# Fitting an antibody to a fibronectin type-III domain

How do you grip a protein surface where an oily aromatic ring lies beside polar amides and a charged lysine? Covering the ring is generally favorable, but any polar group buried along with it gives up water and needs a new partner. That is our problem on the fibronectin type-III domain of human neuronal cell adhesion molecule.

The target sequence: APSSLKIVNPTLDSLTLEWDPPSHPNGILTEYTLKYQPINSTHELGPLVDLKIPANKTRWTLKNLNFSTRYKFYFYAQTSAGSGSQITEEAVTTVDEA

The starting antibody Fv: VH: EVQLVQSGAEVKKPGESLKISCKASGYTFTNNFIGWVRQMPGKGLEWMGIISLFNSLTRYSPSFQGQVTISADKSISTAYLQWSSLKASDTAMYYCARQIVGESGYDYWGQGTLVTVSS VL: DIQMTQSPSSLSASVGDRVTITCQASQDIDDDLNWYQQKPGKAPKLLIYDADTLQTGVPSRFSGSGSGTDFTLTISSLQPEDIATYYCQQEYRSTPWTFGQGTKVEIK

Here is the predicted structure of the unmutated complex.
Amino acid sequence: APSSLKIVNPTLDSLTLEWDPPSHPNGILTEYTLKYQPINSTHELGPLVDLKIPANKTRWTLKNLNFSTRYKFYFYAQTSAGSGSQITEEAVTTVDEA
Amino acid sequence: EVQLVQSGAEVKKPGESLKISCKASGYTFTNNFIGWVRQMPGKGLEWMGIISLFNSLTRYSPSFQGQVTISADKSISTAYLQWSSLKASDTAMYYCARQIVGESGYDYWGQGTLVTVSS
Amino acid sequence: DIQMTQSPSSLSASVGDRVTITCQASQDIDDDLNWYQQKPGKAPKLLIYDADTLQTGVPSRFSGSGSGTDFTLTISSLQPEDIATYYCQQEYRSTPWTFGQGTKVEIK
Repeated sequence: APSSLKIVNPTLDSLTLEWDPPSHPNGILTEYTLKYQPINSTHELGPLVDLKIPANKTRWTLKNLNFSTRYKFYFYAQTSAGSGSQITEEAVTTVDEA
Repeated sequence: EVQLVQSGAEVKKPGESLKISCKASGYTFTNNFIGWVRQMPGKGLEWMGIISLFNSLTRYSPSFQGQVTISADKSISTAYLQWSSLKASDTAMYYCARQIVGESGYDYWGQGTLVTVSS
Repeated sequence: DIQMTQSPSSLSASVGDRVTITCQASQDIDDDLNWYQQKPGKAPKLLIYDADTLQTGVPSRFSGSGSGTDFTLTISSLQPEDIATYYCQQEYRSTPWTFGQGTKVEIK
């Protein structure tokens, strides 16, 4: 599994994710899977988006997201031996950023 | 199939109010943006503003802030552009367009609504 | 606000010609640049997004390039149905997401 996942530089419609690659992968790292969905104020989940990210990345920016919206992230590595352990995180796109 | 169908052409006088509509079909309305674009006669495209259909939050171009209101009614899959007091300079074609959350560009456009404001 | 300047304002070219339209941003916008085609009397149509990615269903004679401040739309072999006005649009970070003034392409 990736050893960390953090959200940096949130803007009105973007969130940037950074992570460290798995220190002890089981097999050869082939890609990452990032899934995400919005959460409304009553904790209802919106549509799930499923992305694949190249194995050589440790940073990824999601663009054109909803404004002032909380997102839940599900993140894990893919290897020649299968999927690794999942990390979950949440972040919010901003309303106003000065 | 994805469609954005706009309300019909309008002929108005200065000072009158107007609300034009953009009705979406063929996709799930609430997880997209609807943008509004003005094209004055013989001129280029001008970005007016956008609404998030997930939470109804809006952003406006500074040129249009306070001049128009963008809104939506999710129950009937419809976005709106509204003036409280039209000016002759509001004479233009108005387009609505869809942007999928997480993607770039306006991939589907309405047919346009011609608004003519004259005495 | 980010201003987008297109060149030329208009052009005439023959069928089969290579046509190049440029778009310059007033600041670095990475690759957050879209191209639209608007035929006379019609709504705009998305051609290219993220500077160089061709929209589904768009003929391969269209291509985009550039990053930062300087962007190019190329039509490798102009066809009669390509008579239109072409617009660039930036989507960099914060609104407003402005259009260029347009480039009118005609056949001569």

HC and LC mark the antibody's heavy and light chains, each numbered sequentially as shown, and CDRs are its binding loops. Every structure and outcome here is computed, and none is confirmed by experiment. Each step makes a swap in the best design so far, the incumbent.

## 1. HC S52R

We begin in CDR-H2, where HC Ser52 hydrogen-bonds to target Asn66. Swapping it for arginine brings a large predicted loss. The model cannot place the variant reliably, so we can only suspect that a long, positive side chain fits poorly here. Serine stays.

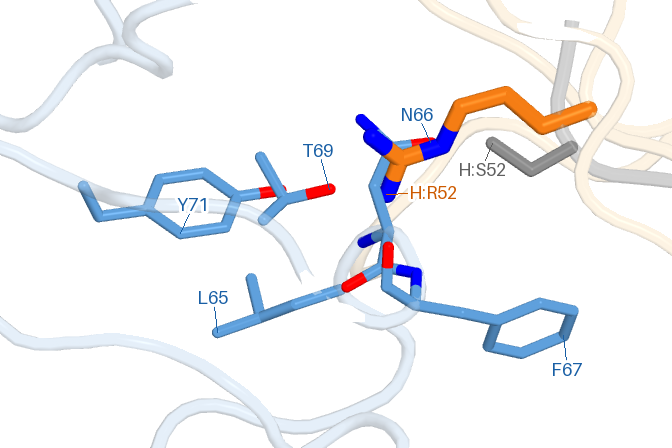
HC S52R, laid onto the earlier design's pose, with the old side chain gray, the new one orange, and target Leu65, Asn66, Phe67, Thr69 and Tyr71 blue. Throughout, dashed lines are the polar contacts of just the one model drawn; a bond that most other predictions lack is treated as absent in the text.

## 2. HC S52Y

Now the same serine, partner of target Asn66, becomes tyrosine, which carries its hydroxyl on an aromatic ring. This ranks far worse and is dropped. Again the pose is uncertain, but arginine and tyrosine have bulk in common, which suggests that room is limited.

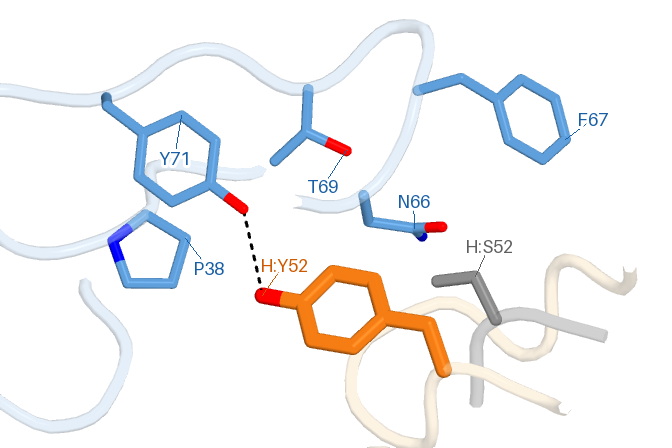
HC S52Y beside target Pro38, Asn66, Phe67, Thr69 and Tyr71.

## 3. HC Q99T

In CDR-H3, HC Gln99 just grazes target Asn64. With threonine in its place, the design comes out behind in the prediction, and we keep glutamine. There is no trustworthy geometry to inspect. Perhaps the shorter, branched side chain cannot reach the target, or it disturbs the base of the loop.

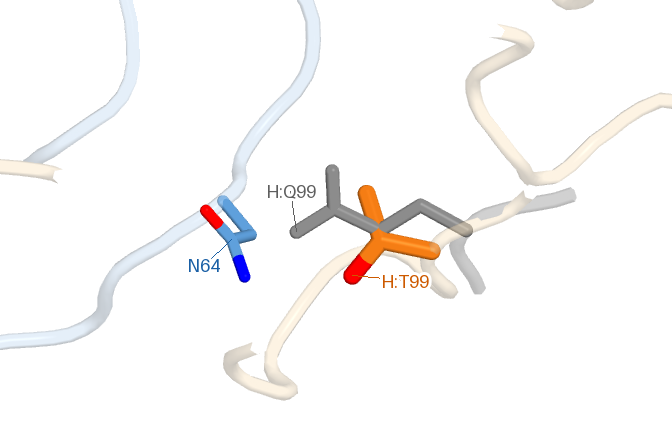
HC Q99T near target Asn64.

## 4. LC D32E

Over in CDR-L1, LC Asp32 forms a salt bridge with target Lys63. Glutamate offers the same charge on a longer arm. Predicted binding is essentially unchanged, and the incumbent stands. The bridge survives and the glutamate also rests against the lysine, whose flexibility probably accommodates either length.

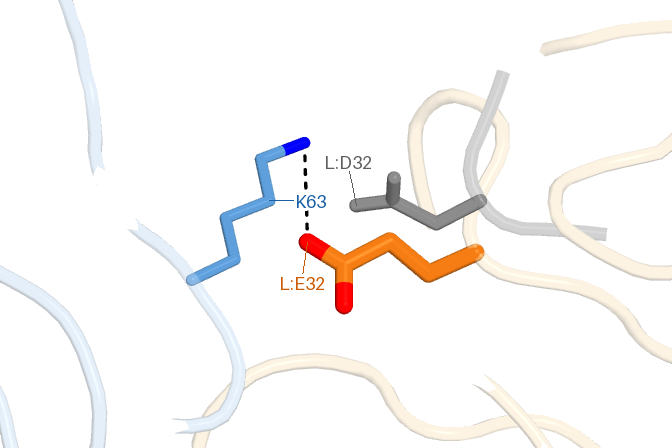
LC D32E with target Lys63.

## 5. LC D32N

What if LC Asp32 becomes asparagine, keeping its shape but losing the charge that pairs with target Lys63? The two designs rank about level, so aspartate remains. A hydrogen bond replaces the salt bridge, while elsewhere HC Arg59 gains packing and a salt bridge with target Asp96. A neutral partner may suffice for the lysine, although that distant gain could be masking a cost.

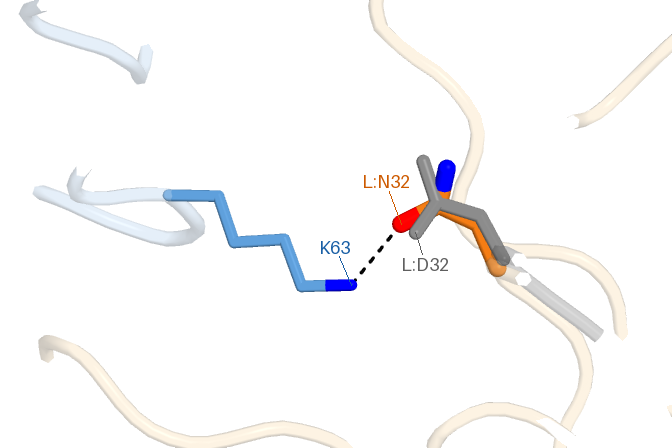
LC D32N with target Lys63.

## 6. HC N55Y

Back in CDR-H2, HC Asn55 hydrogen-bonds to target Thr69 and to the backbone of target Phe67. We swap in tyrosine. By the model, this variant is less likely to bind, and it is set aside. No dependable pose emerges, but a large ring would plausibly struggle to reproduce the bonds of a compact amide.

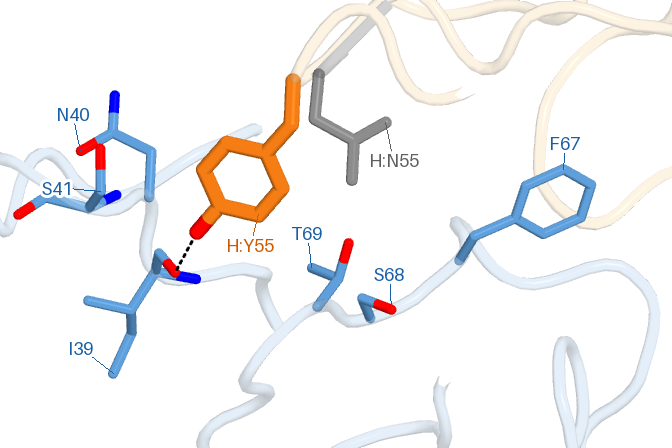
HC N55Y among target residues including Asn40, Phe67, Ser68 and Thr69.

## 7. HC L53P

HC Leu53, in the same loop, has no consistent contact with the target. Its replacement is proline, which restricts the backbone. The prediction hardly moves, and leucine stays. Proline makes no lasting contact either, though HC Leu57 now meets target Ser68. The loop apparently tolerates the constraint without profiting from it.

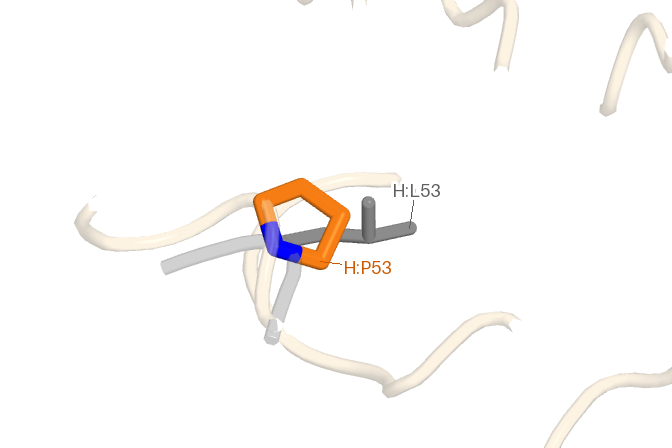
HC L53P, with no target residue close enough to be drawn.

## 8. HC Q99K

We return to HC Gln99 and its glancing contact with target Asn64, this time with lysine. The result is a predicted gain, and this design becomes the incumbent.

HC Lys99 both lies against Asn64 and hydrogen-bonds to it. Elsewhere, HC Arg59 gains a salt bridge to target Asp96, and HC Val101 loses its packing against target Asn66. Reach is a likely explanation: short threonine falls behind, glutamine only just arrives, and lysine delivers a hydrogen-bond donor. Its positive charge may contribute too.

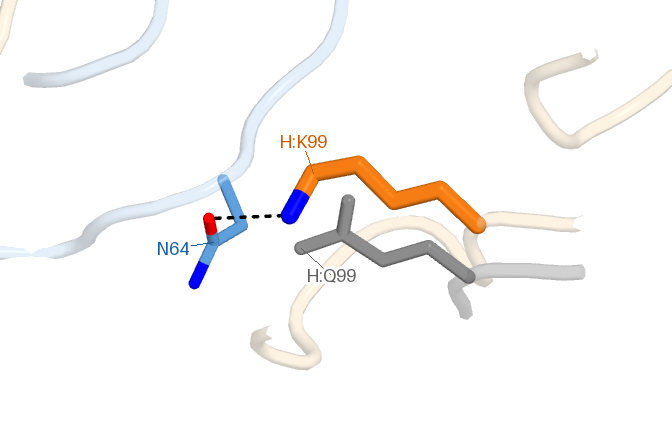
HC Q99K near target Asn64.

## 9. HC S104D

Further along CDR-H3, HC Ser104 also hydrogen-bonds to target Asn64. When it becomes aspartate, predicted binding is reduced relative to the new incumbent, so serine is retained. The hydrogen bond is still there, and the contacts do not explain the loss. One possibility is the cost of partly stripping water from a carboxylate.

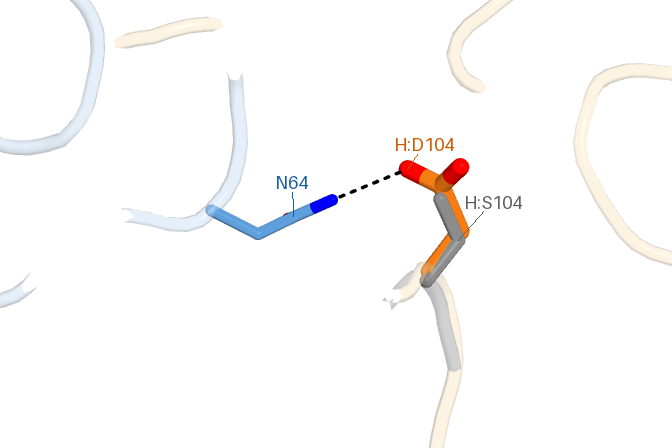
HC S104D with target Asn64.

## 10. LC R93Q

LC Arg93, in CDR-L3, brushes target Asn9, Thr11 and Asp13. Glutamine shortens the side chain and removes its charge. The ranking is about the same, and we carry on with arginine. Glutamine is just as loosely engaged, skimming target Thr11, Leu12 and Asp13, so this looks like a peripheral position.

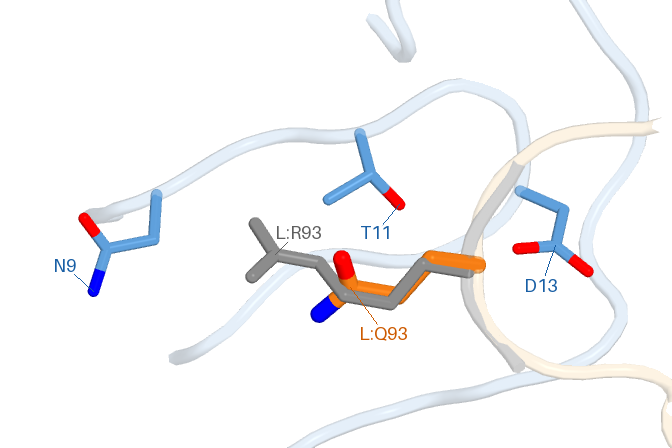
LC R93Q near target Asn9, Thr11 and Asp13.

## 11. HC F33N

In CDR-H1, the ring of HC Phe33 lies against target Asn66 and Phe67. We exchange it for the smaller, polar asparagine. The variant comes out far behind in the prediction and is discarded. Its placement is too uncertain to read contacts from, but it probably lacks the broad nonpolar face that helps cover the target's phenylalanine.

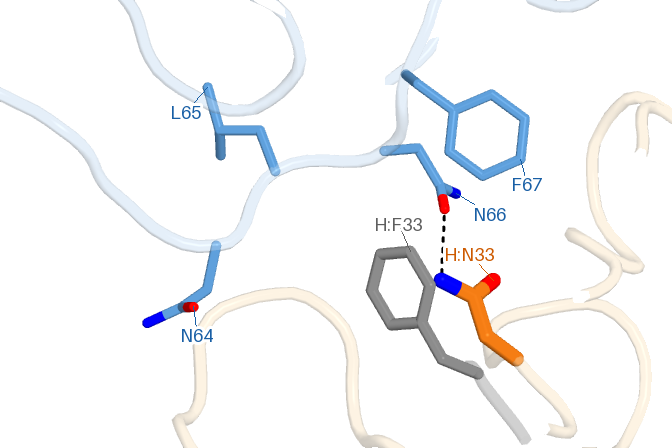
HC F33N beside target Asn64, Leu65, Asn66 and Phe67.

## 12. HC S52D

In the incumbent, HC Ser52 hydrogen-bonds to target Asn66 and also touches target Phe67. This step makes it aspartate. Predicted binding is improved, and HC Asp52 is carried forward alongside HC Lys99.

The aspartate keeps the bond to Asn66, nestles against both target residues and adds a hydrogen bond to the Phe67 backbone. Nearby, HC Phe54 picks up target Gly46. A compact carboxylate seems to fit where arginine and tyrosine do not, and it is well suited to accepting a bond from a backbone NH.

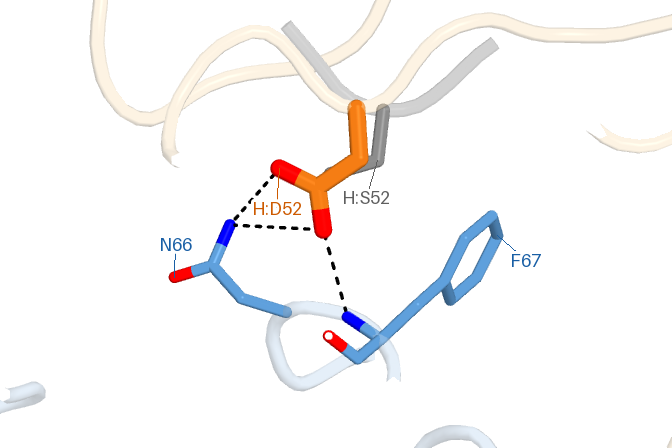
HC S52D with target Asn66 and Phe67.

## 13. HC S104P

Next, HC Ser104 becomes proline, giving up the hydroxyl of a residue that hydrogen-bonds to target Asn64. The model sees little difference, and the incumbent holds. Proline makes only faint contact with Asn64, so the bond appears dispensable. Recall that aspartate keeps it and ranks worse: a hydrogen bond alone tells us little about a residue's worth.

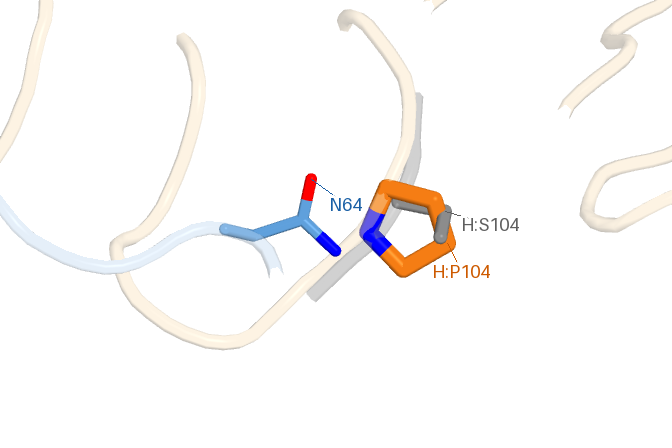
HC S104P near target Asn64.

## 14. HC D52N

HC Asp52 bonds to target Asn66 and the backbone of target Phe67. Asparagine is its neutral counterpart, almost identical in size. This swap produces a predicted loss, so aspartate stays.

Asparagine still sits against both target residues, but the hydrogen bonds disappear, as does the contact between HC Phe54 and target Gly46. Fitting the space is apparently only part of the job. Trading a charged acceptor oxygen for a donor NH2 probably spoils the match.

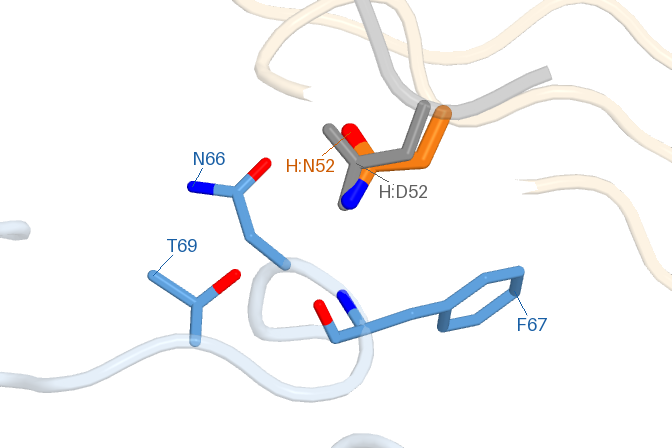
HC D52N beside target Asn66, Phe67 and Thr69.

## 15. HC N31H

HC Asn31, in CDR-H1, leans on target Pro47 and uses its backbone to hydrogen-bond to target Asn66. With histidine here, predicted binding is about unchanged, and the swap is not adopted. The Pro47 contact persists while the hydrogen bond drops out. Either side chain seems an adequate neighbor for the proline.

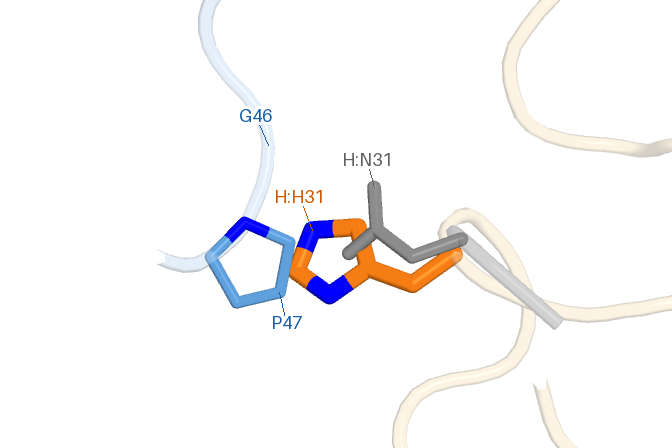
HC N31H with target Gly46 and Pro47.

## 16. HC F54G

From CDR-H2, HC Phe54 spreads across target Pro38, Ile39, Asn40, Gly46, Asn66 and Thr69. Glycine removes the side chain altogether. The variant ranks worse, and phenylalanine is kept. Only a light touch on Asn66 remains, and HC Asn31 also loses target Pro47. Lost packing is the likely cause, perhaps compounded by a more flexible loop.

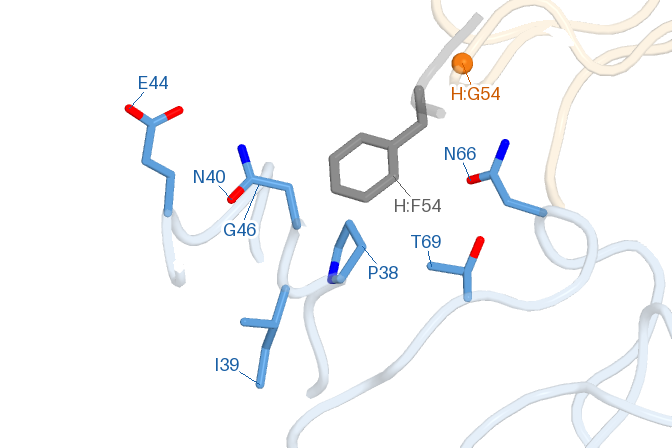
HC F54G amid target residues including Pro38, Ile39, Asn40, Gly46, Asn66 and Thr69.

## 17. HC I50Q

HC Ile50, at the start of CDR-H2, presses against target Phe67. Glutamine puts a polar amide in place of this branched hydrocarbon. The predicted loss is large, and isoleucine stays. Glutamine scarcely meets the ring, which suggests, as with HC Phe33, that this part of the target prefers nonpolar company.

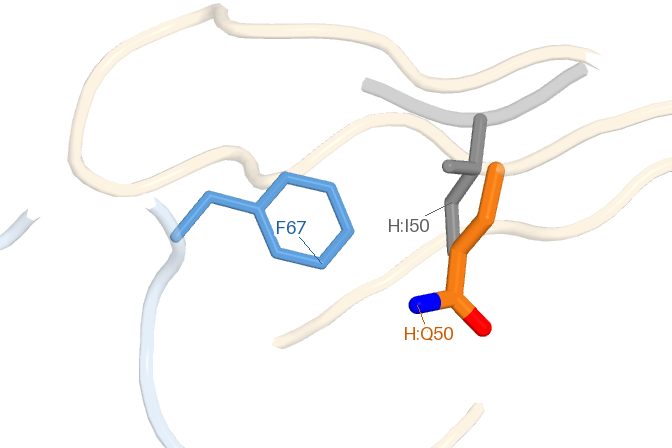
HC I50Q with target Phe67.

## The resulting design

The best design is HC S52D+Q99K, with the light chain unchanged. It ranks far better than the start, although the model is only moderately confident of its interface.

Its sequence: VH: EVQLVQSGAEVKKPGESLKISCKASGYTFTNNFIGWVRQMPGKGLEWMGIIDLFNSLTRYSPSFQGQVTISADKSISTAYLQWSSLKASDTAMYYCARKIVGESGYDYWGQGTLVTVSS VL: DIQMTQSPSSLSASVGDRVTITCQASQDIDDDLNWYQQKPGKAPKLLIYDADTLQTGVPSRFSGSGSGTDFTLTISSLQPEDIATYYCQQEYRSTPWTFGQGTKVEIK

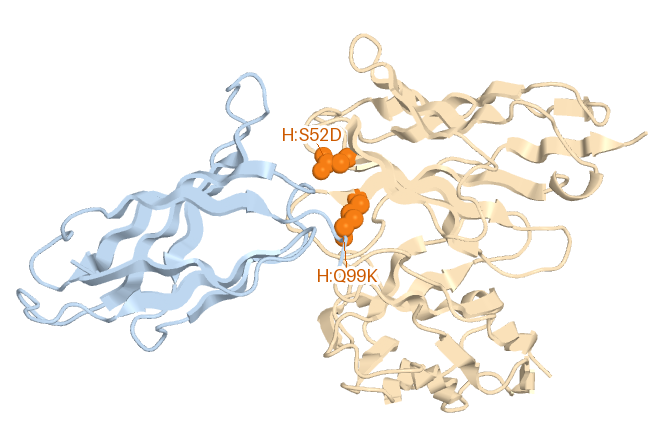
The whole final complex, with the target pale blue, the binder pale orange and the side chains of HC S52D+Q99K as orange spheres.

## What this target wants

The predictions favor a binder organized around the target stretch from Lys63 to Thr69. Target Phe67 wants a nonpolar surround, supplied by aromatic HC Phe33 and aliphatic HC Ile50. HC Leu57, HC Arg59 and LC Trp97 also touch it, though their contributions are untested. Next door, the broad ring of HC Phe54 covers the patch around target Pro38.

The polar groups call for partners of suitable length and chemistry. The model favors a compact, charged acceptor, HC Asp52, for target Asn66 and the Phe67 backbone; a small amide, HC Asn55, for that backbone and target Thr69; and a long donor, HC Lys99, for target Asn64. There is more latitude at HC positions 31 and 53 and LC positions 32 and 93, at least for the swaps tried.

On these predictions, avoid bulk at HC 52 and 55, polar amides at HC 33 and 50, removal of the ring at HC 54, a short branched residue at HC 99, and aspartate at HC 104. Keep the target's ring covered, and meet the amides beside it with side chains that reach them without crowding.